# Mutational analysis of a minibinder against a CBS domain-containing protein

The target is a CBS domain-containing protein with the sequence: MLKVKDRMAQRLNTIPEGSSSLDAAKYLAERRFSSIFIARGEQVVGMITDTDLVRKIMAAGKDAAKTKVEEIMTTTLFSIDLNAALTEANDMMDKHRLRHLAVTENGKIISVISIRDLIHPAYTDGEGW

The starting binder has the sequence: MILTNEQFRVFAILFLRLLAEGEGRELYDSIAAHLTPEQREEFWREAAEAEEARRRRLEAANS

Co-folded model of the target and the binder:
């Protein structure tokens, strides 16, 4: 049985509160990440995804350089323990219509898991061909 | 507003990734409203290629 920790991101990736949405978009594009957490000091206060940036900035016609991440970030974070089954993560994402979950260890956010992480390249039919 | 070329380059990468995953097609018109004609033509070419690549991957997975 695969667990969340078997597919979660290897580290917690953050940018500081007060950063521009353009900085967040550059970060995701350059690193091929789909999400990043927003930190106030050492505290995670929100999350932004590639979907958030495209919908809330690009499609909305906002100036990414002038729109701070805290203006569009998600502050209600759904989470799952690193030892939970991957199927539980999938069910939670379906139930809440989420593409990302914060991953916790002893209640502290330590990583993220995404729908893309559930479809690991080694298990994708296209790669095994 | 109209995207600067810097903003277009960065956000186009993100949108093309969503399209490759089968997401975001409903945003075409809203996004196009914020692009120059040159940005729009370049983007539509790349978007069509991303969607065709996705279609080919799905066909291969079903064979």
């Amino acid at each position: 049985m695969l667990k969340v920790k078997d597919r979660m991101a290897q580290r917690l990736n953050t940018i500081p509160e007060g950063s521009s949405s353009l900085d967040a978009a550059k970060y995701l594009a350059e690193r091929r990440f789909s999400s990043i957490f927003i930190a106030r000091g050492e505290q995670v206060v929100g999350m932004i995804t590639d979907t958030d940036l495209v919908r809330k900035i690009m499609a909305a016609g906002k100036d990414a350089a002038k729109t701070k991440v805290e203006e569009i970030m998600t502050t209600t974070l759904f989470s799952i323990d690193l030892n939970a089954a991957l199927t539980e993560a999938n069910d939670m994402m379906d139930k809440h219509r989420l593409r990302h979950l914060a991953v916790t260890e002893n209640g502290k956010i330590i990583s993220v898991i995404s729908i893309r992480d559930l479809i690991h390249p080694a298990y994708t039919d296209g790669e095994g061909w | 507003m109209i995207l600067t070329n810097e903003q277009f380059r960065v956000f186009a990468i993100l949108f093309l990734r969503l399209l490759a995953e089968g997401e975001g097609r409903e945003l075409y018109d809203s996004i196009a409203a914020h692009l120059t004609p040159e940005q729009r033509e370049e983007f539509w070419r790349e978007a069509a290629e991303a969607e065709e690549a996705r279609r080919r991957r799905l066909e291969a997975a079903n064979s």

All structures and binding outcomes described here are computational predictions rather than measurements.

## 1. Glu6→Ile, Leu14→Trp, Ala60→Tyr

Predicted binding after Glu6→Ile, Leu14→Trp and Ala60→Tyr is far worse than that of the starting design, which serves as the template until a variant improves on it. In the template's first helix, Glu6 forms a salt bridge with target Lys26, and Leu14 sits among target Ala25, Leu28, Ala29, Asp50 and Leu53. Binder Ala60 makes no consistent contact. The variant cannot be placed reliably on the target. Tryptophan may overfill the leucine's site, but its effect is not isolated.

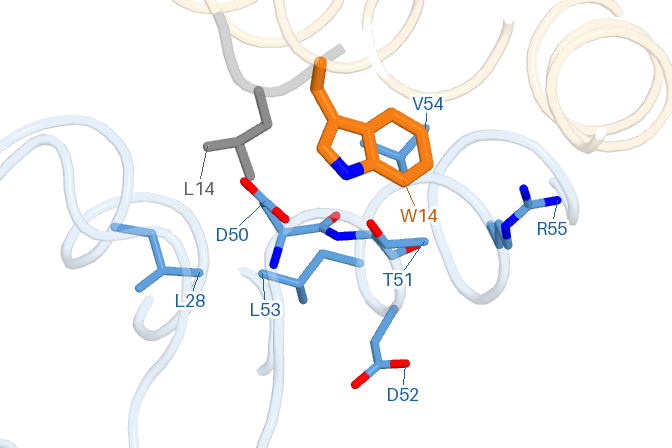
Leu14→Trp overlaid on the template's pose, with the old side chain gray, the new one orange and target residues, including Leu28, Asp50 and Leu53, blue. Each close-up shows one of several predicted models, with close polar atoms joined by dashes; a bond that most other predictions lack is treated as absent in the text.

## 2. Leu14→Val

The Leu14→Val variant shows a large loss of predicted affinity. This mutation alone leaves the binder without a well-defined bound position. Valine remains hydrophobic but is shorter and less favorable in a helix, so it probably cannot fill the space between target Leu28 and Leu53.

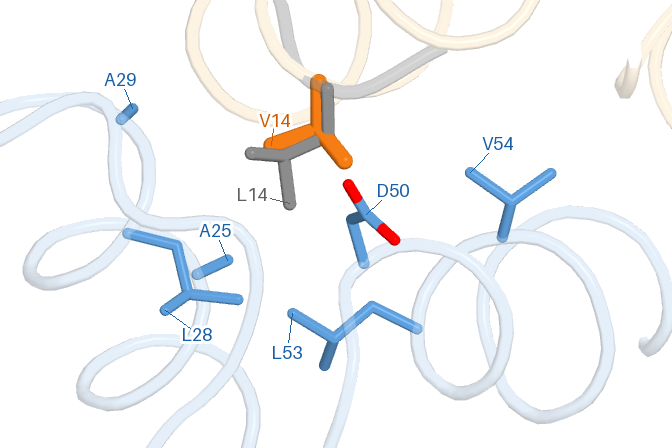
Leu14→Val among target Ala25, Leu28, Ala29, Asp50 and Leu53.

## 3. Phe15→Val

The computed affinity of the Phe15→Val variant comes out far behind that of the template. Both side chains touch target Val54 from helix 1, but other contacts shift. Binder Leu18 loses Val54 while Leu27 gains it, Ser30 leaves target Ala59, and His34 loses its hydrogen bond to the backbone of target Gly61. The ring's bulk may therefore help seat both helices.

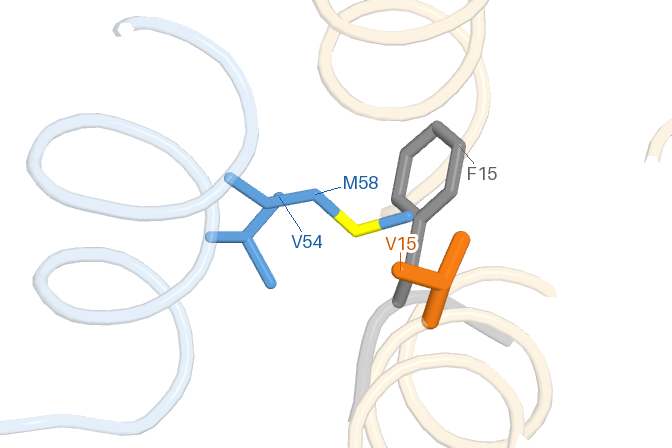
Phe15→Val beside target Val54 and Met58.

## 4. Glu6→Gln, Leu27→Val, Ala60→Phe

The binder bearing Glu6→Gln, Leu27→Val and Ala60→Phe is predicted to perform much like the template, which is retained. Gln6 gives up the salt bridge and only grazes target Leu22 and Lys26. In helix 2, Val27 keeps target Ala59 but no longer reaches Arg55, while binder Phe60 stays off the interface. The lost contacts may be minor, or offset by new packing of binder Phe15 on target Met58 and binder Leu18 on target Asp50.

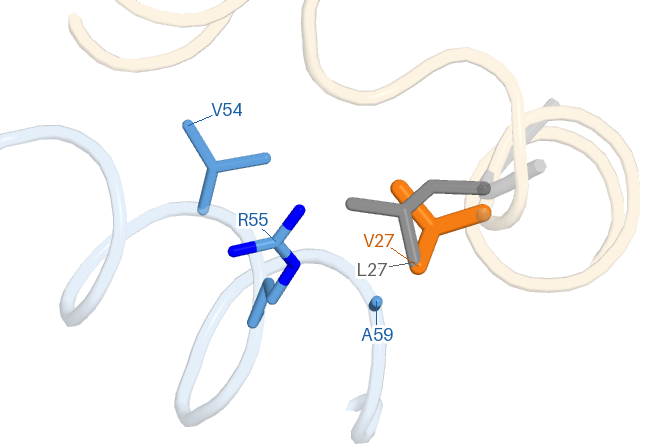
Leu27→Val near target Val54, Arg55 and Ala59.

## 5. Glu6→Phe, Leu27→Gln, Ser30→Leu

With Glu6→Phe, Leu27→Gln and Ser30→Leu in the binder, modelled binding worsens. Phe6 lies against target Leu22 and Lys26 without a salt bridge, Gln27 keeps target Arg55 and Ala59, and Leu30 keeps Ala59. Binder Leu3 loses target Met58, and Leu18 moves from target Thr51 to Asp50. A polar amide may suit position 27 less well than leucine, although any of the mutations could be responsible.

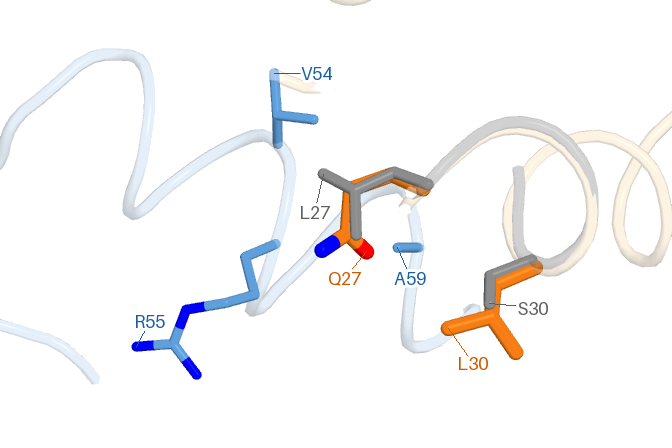
Leu27→Gln and Ser30→Leu near target Val54, Arg55 and Ala59.

## 6. Val10→Gln, Leu14→Trp, Ser30→Phe

After Val10→Gln, Leu14→Trp and Ser30→Phe, expected binding is far weaker than the template's. Binder Val10 ordinarily rests on target Ala25 and Lys26, one helical turn from Leu14, and Ser30 rests on target Ala59. No dependable complex emerges for the variant. Crowding by Trp14 is again plausible, though the other two side chains also grow.

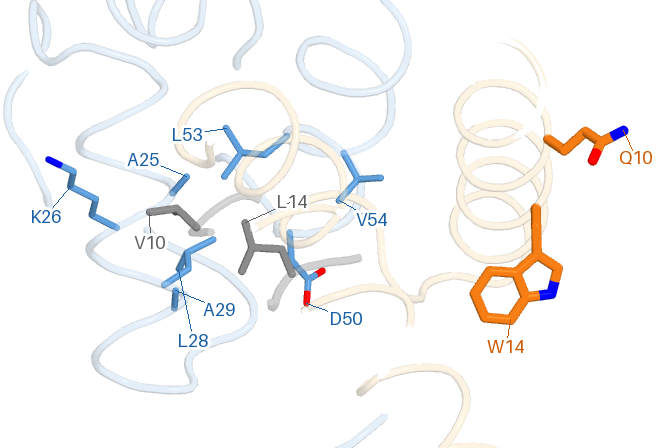
Leu14→Trp and Val10→Gln overlaid on the template's pose, near target Ala25, Lys26, Leu28 and Leu53.

## 7. Glu21→Gln, Ser30→Ala, Ile31→Phe

Set against the template, the variant with Glu21→Gln, Ser30→Ala and Ile31→Phe comes out about even in predicted affinity and is not adopted. Gln21 replaces a salt bridge to target Arg99 with a hydrogen bond and loses target Arg116. Ala30 still meets target Ala59, whereas Phe31 leaves it and keeps only target Met58. Binder Phe15 gains Met58, while Met1, Leu3 and Leu18 lose some packing. The charge at binder position 21 appears dispensable in this combination.

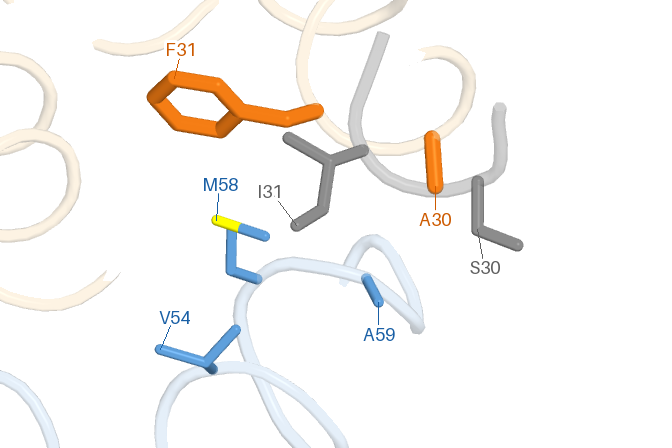
Ile31→Phe and Ser30→Ala beside target Val54, Met58 and Ala59.

## 8. Ala47→Thr

The Ala47→Thr variant yields a gain in predicted affinity and becomes the template. Position 47 lies in binder helix 3, where neither alanine nor threonine makes a persistent contact with the target. An effect on the binder's own fold is possible, but the contacts do not explain the gain.

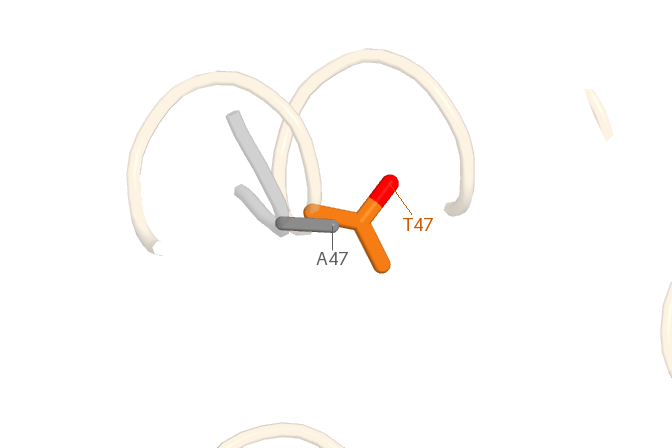
Ala47→Thr, with no target residue close enough to be drawn.

## 9. Phe15→Val

The binder bearing Phe15→Val, now alongside Thr47, is predicted to underperform the template by a wide margin. Phe15 rests on target Val54, whereas the valine variant has no reliable placement. A large loss in both backgrounds supports the inference that this position needs more bulk than valine offers.

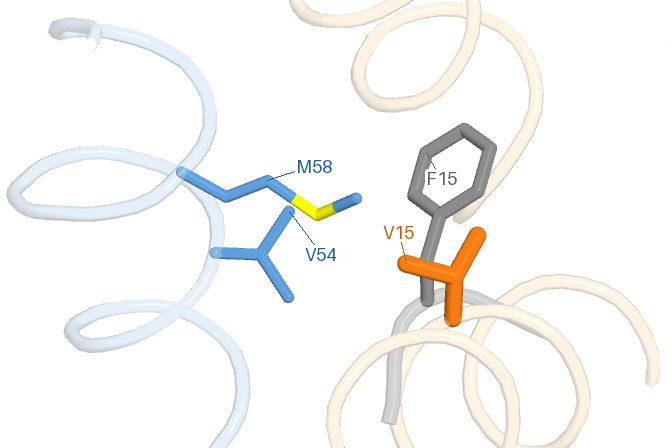
Phe15→Val with target Val54 and Met58.

## 10. Met1→Glu, Ile13→Leu, Glu23→Tyr

With Met1→Glu, Ile13→Leu and Glu23→Tyr, computed binding holds roughly steady, and the template is unchanged. Binder Met1 forms a backbone hydrogen bond with target Gly61 and lies against Lys62 and Asp63 in the same target loop, while Glu1 merely brushes Gly61. Leu13 preserves the contact with target Ala29. In the loop after helix 1, Tyr23 replaces a salt bridge to target Arg99 with packing. Binder Leu18 shifts from target Thr51 to Asp50. The mutated positions seem tolerant, at least together.

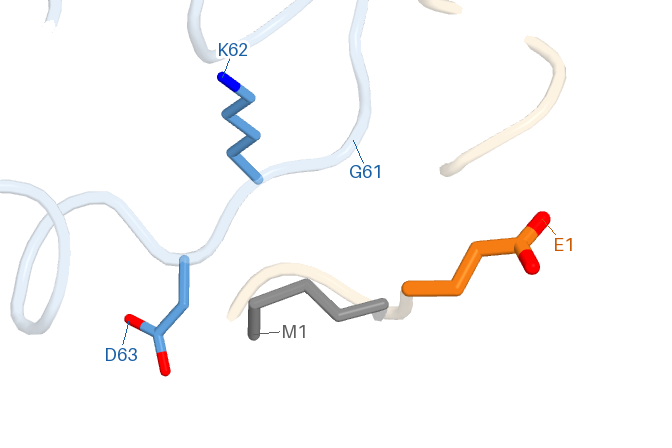
Met1→Glu next to target Gly61, Lys62 and Asp63.

## 11. Phe11→Trp, Leu14→Ala, Phe15→Leu

Modelled binding after Phe11→Trp, Leu14→Ala and Phe15→Leu is much poorer than that of the template. Binder Phe11 normally occupies a hydrophobic site formed by target Ala25, Leu53, Ile57, Met58 and Ala64, with Leu14 and Phe15 a turn along helix 1. The variant enlarges the first residue and shrinks the others, and its bound position is uncertain. All three remain hydrophobic, which suggests that shape matters as well.

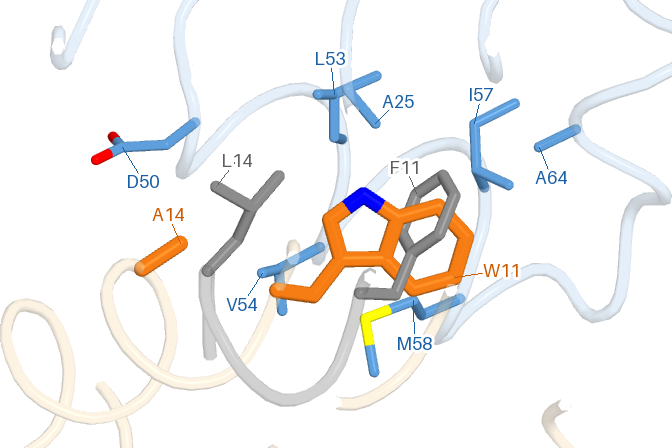
Phe11→Trp and Leu14→Ala among target Ala25, Leu53, Ile57, Met58 and Ala64.

## 12. Leu3→Phe, Phe11→Lys, Phe15→Leu

Combining Leu3→Phe, Phe11→Lys and Phe15→Leu gives a large loss of predicted affinity. Leu3, in the binder's N-terminal loop, touches target Met58 in the template, but the variant's contacts cannot be assigned with confidence. Burying a charged lysine beside target Leu53 and Ile57 is a likely cost, although the mutations at binder positions 3 and 15 may contribute.

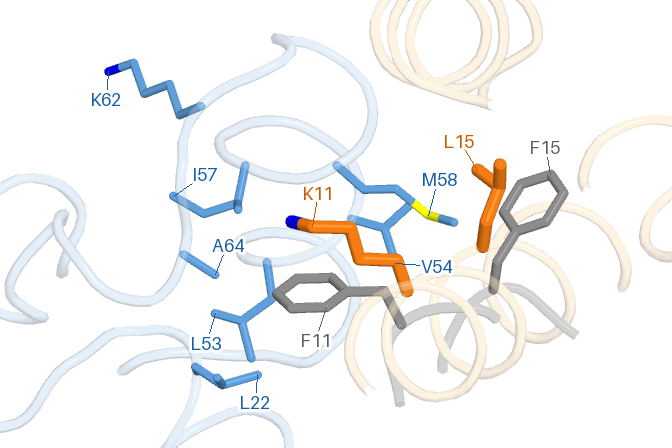
Phe11→Lys and Phe15→Leu overlaid on the template's pose, near target Leu53, Val54, Ile57 and Met58.

## 13. Glu21→Asp

The expected affinity of the Glu21→Asp variant comes out about level with the template's, and Glu21 is kept. In the current template, Glu21 forms salt bridges with target Arg99 and Arg116, and aspartate preserves both. The long, flexible arginines can probably accommodate the shorter acid.

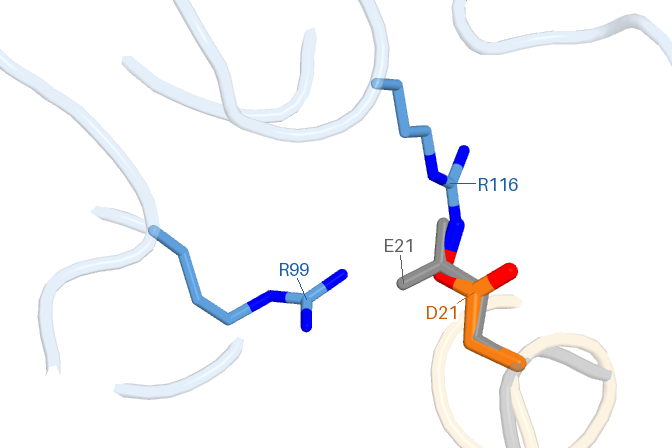
Glu21→Asp with target Arg99 and Arg116.

## 14. Phe15→Met, Leu27→Asp, Ile31→Val

The binder carrying Phe15→Met, Leu27→Asp and Ile31→Val underperforms the template in predicted binding. Met15 still touches target Val54, and Val31 keeps target Met58 and Ala59. Asp27 gains a salt bridge to target Arg55 but loses Ala59. Among other shifts, binder His34 loses its hydrogen bond to target Gly61. The new charge pair apparently fails to compensate for reduced hydrophobic bulk, though no single mutation can be blamed.

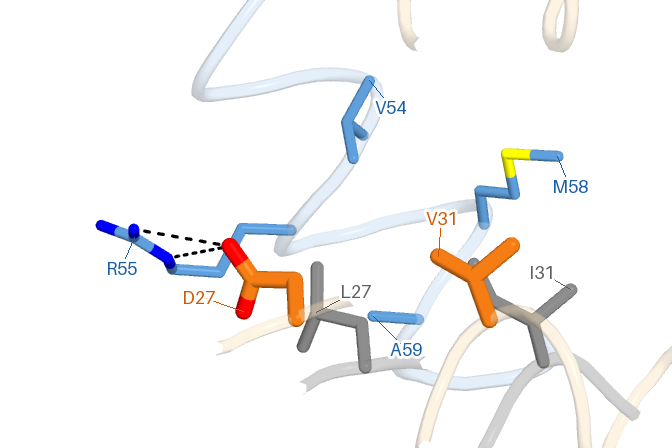
Ile31→Val and Leu27→Asp near target Val54, Arg55, Met58 and Ala59.

## 15. Gln7→Arg, Arg17→Phe, Glu21→Asp

With Gln7→Arg, Arg17→Phe and Glu21→Asp in helix 1, predicted binding declines. Arg7 keeps target Leu22 and turns a hydrogen bond with target Asp63 into a salt bridge. Phe17 still lies against target Arg32 but cannot make arginine's hydrogen bonds to the backbone of target Leu28 and Ala29. Asp21 pairs only with target Arg116, and binder Met1 loses its hold on the target loop. Since Glu21→Asp alone is neutral, the cost probably involves position 7 or 17.

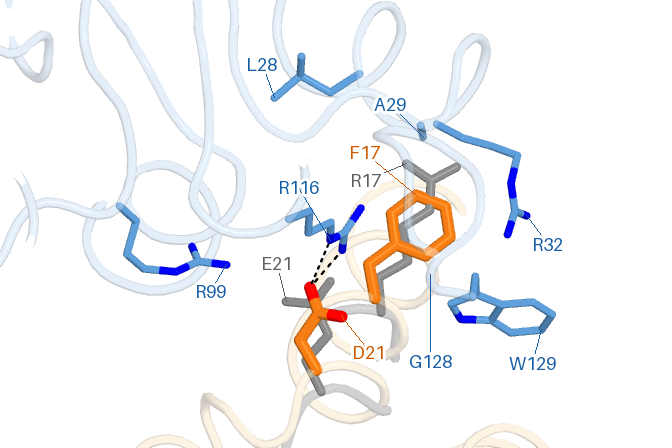
Arg17→Phe and Glu21→Asp near target Leu28, Ala29, Arg32, Arg99 and Arg116.

## 16. His34→Ile

Computed binding after His34→Ile is worse than that of the template. From helix 2, His34 hydrogen-bonds to the backbone of target Ala59 and Gly61 and rests against target Ala60 and Gly61. Isoleucine touches target Met58 instead, while binder Leu3 loses that residue and Met1 loses its backbone bond to Gly61. The exposed backbone at the end of this target helix seems to favor a polar partner.

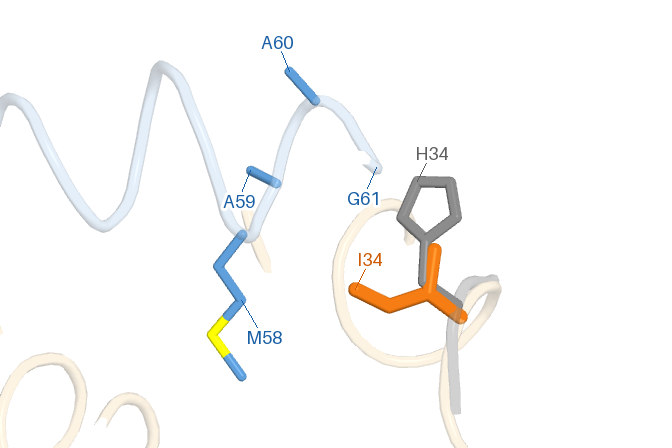
His34→Ile beside target Met58, Ala59, Ala60 and Gly61.

## 17. Leu14→Ala, Arg17→Gln, Leu27→Ala

The variant with Leu14→Ala, Arg17→Gln and Leu27→Ala shows a steep drop in predicted affinity. It shortens side chains that meet target Leu53, Arg32 and Arg55, respectively, and yields no trustworthy bound arrangement. Given the result with valine, an underfilled site at binder position 14 could be sufficient, but the other mutations may add to the loss.

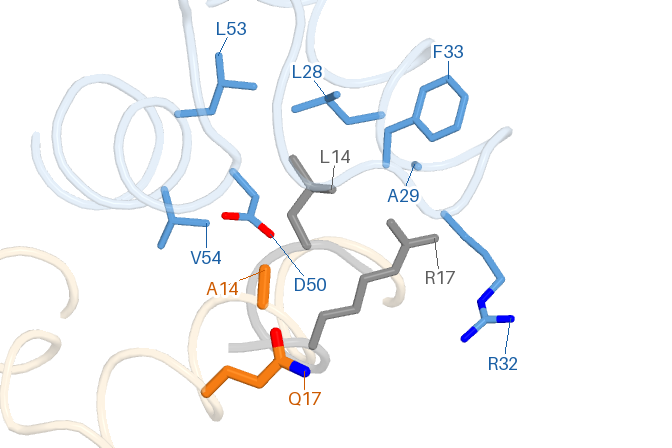
Leu14→Ala and Arg17→Gln overlaid on the template's pose, near target Leu28, Ala29, Arg32 and Leu53.

## 18. Met1→His, Arg9→Glu, Ile13→Ala

The predicted affinity of the variant with Met1→His, Arg9→Glu and Ile13→Ala comes out ahead of the template's, and all three mutations are carried forward. His1 keeps the backbone bond to target Gly61 and the contact with Asp63, but not Lys62. Binder position 9 stays off the interface, and Ala13 gives up target Ala29. Binder Phe8 replaces Leu3 against target Met58, Glu6 loses its packing on target Lys26, and Gln7 loses its hydrogen bond to target Asp63. Alanine may stabilize helix 1, and Glu9 may suit a site bordered by basic residues, but the contacts do not clearly explain the gain and no mutation is isolated.

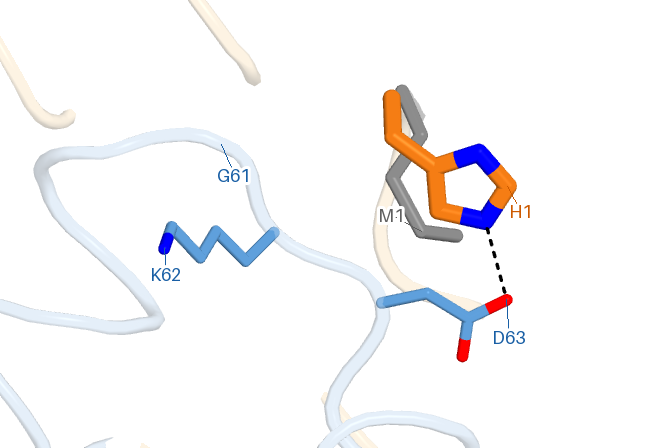
Met1→His next to target Gly61, Lys62 and Asp63.

## Final design and target preferences

The best design overall combines Met1→His, Arg9→Glu, Ile13→Ala and Ala47→Thr. It is predicted to bind far better than the starting design, and its interface is modelled with confidence.

Its sequence is: HILTNEQFEVFAALFLRLLAEGEGRELYDSIAAHLTPEQREEFWRETAEAEEARRRRLEAANS

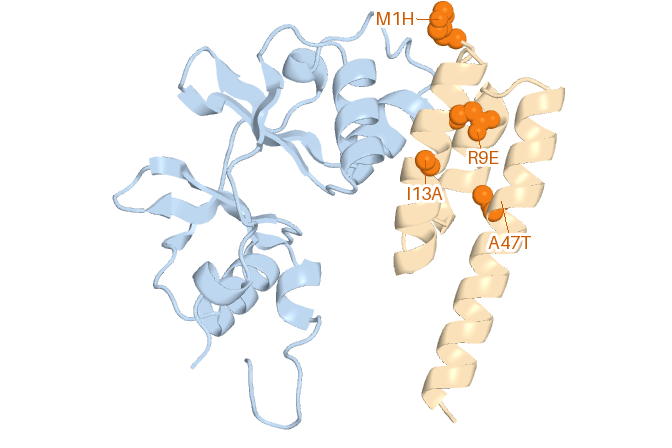
The whole final complex, with the target pale blue, the binder pale orange and the side chains that differ from the start as orange spheres.

The predictions favor a closely fitted hydrophobic face on binder helix 1: Phe11 against target Leu53, Ile57 and Met58, Leu14 between target Leu28 and Leu53, and Phe15 on target Val54. Single mutations support the importance of positions 14 and 15, whereas the evidence for Phe11 comes from combinations. On helix 2, nonpolar residues at positions 27 and 31 appear preferable for covering target Arg55, Met58 and Ala59.

Around this core, the predictions favor side chains that hydrogen-bond to the target backbone, namely binder His34 and, less certainly, Arg17. Binder Glu6, Glu21 and Glu23 pair with target Lys26, Arg116 and Arg99, respectively, yet each is replaced in a variant with little predicted change. The gains come from variants that alter peripheral or non-contacting positions and leave the core intact.

The changes to avoid, according to the predictions, are shrinking binder Leu14 or Phe15 and replacing His34 with an aliphatic residue. Combined mutations also argue against tryptophan at position 11 or 14, a charge at position 11, and polar residues at position 27.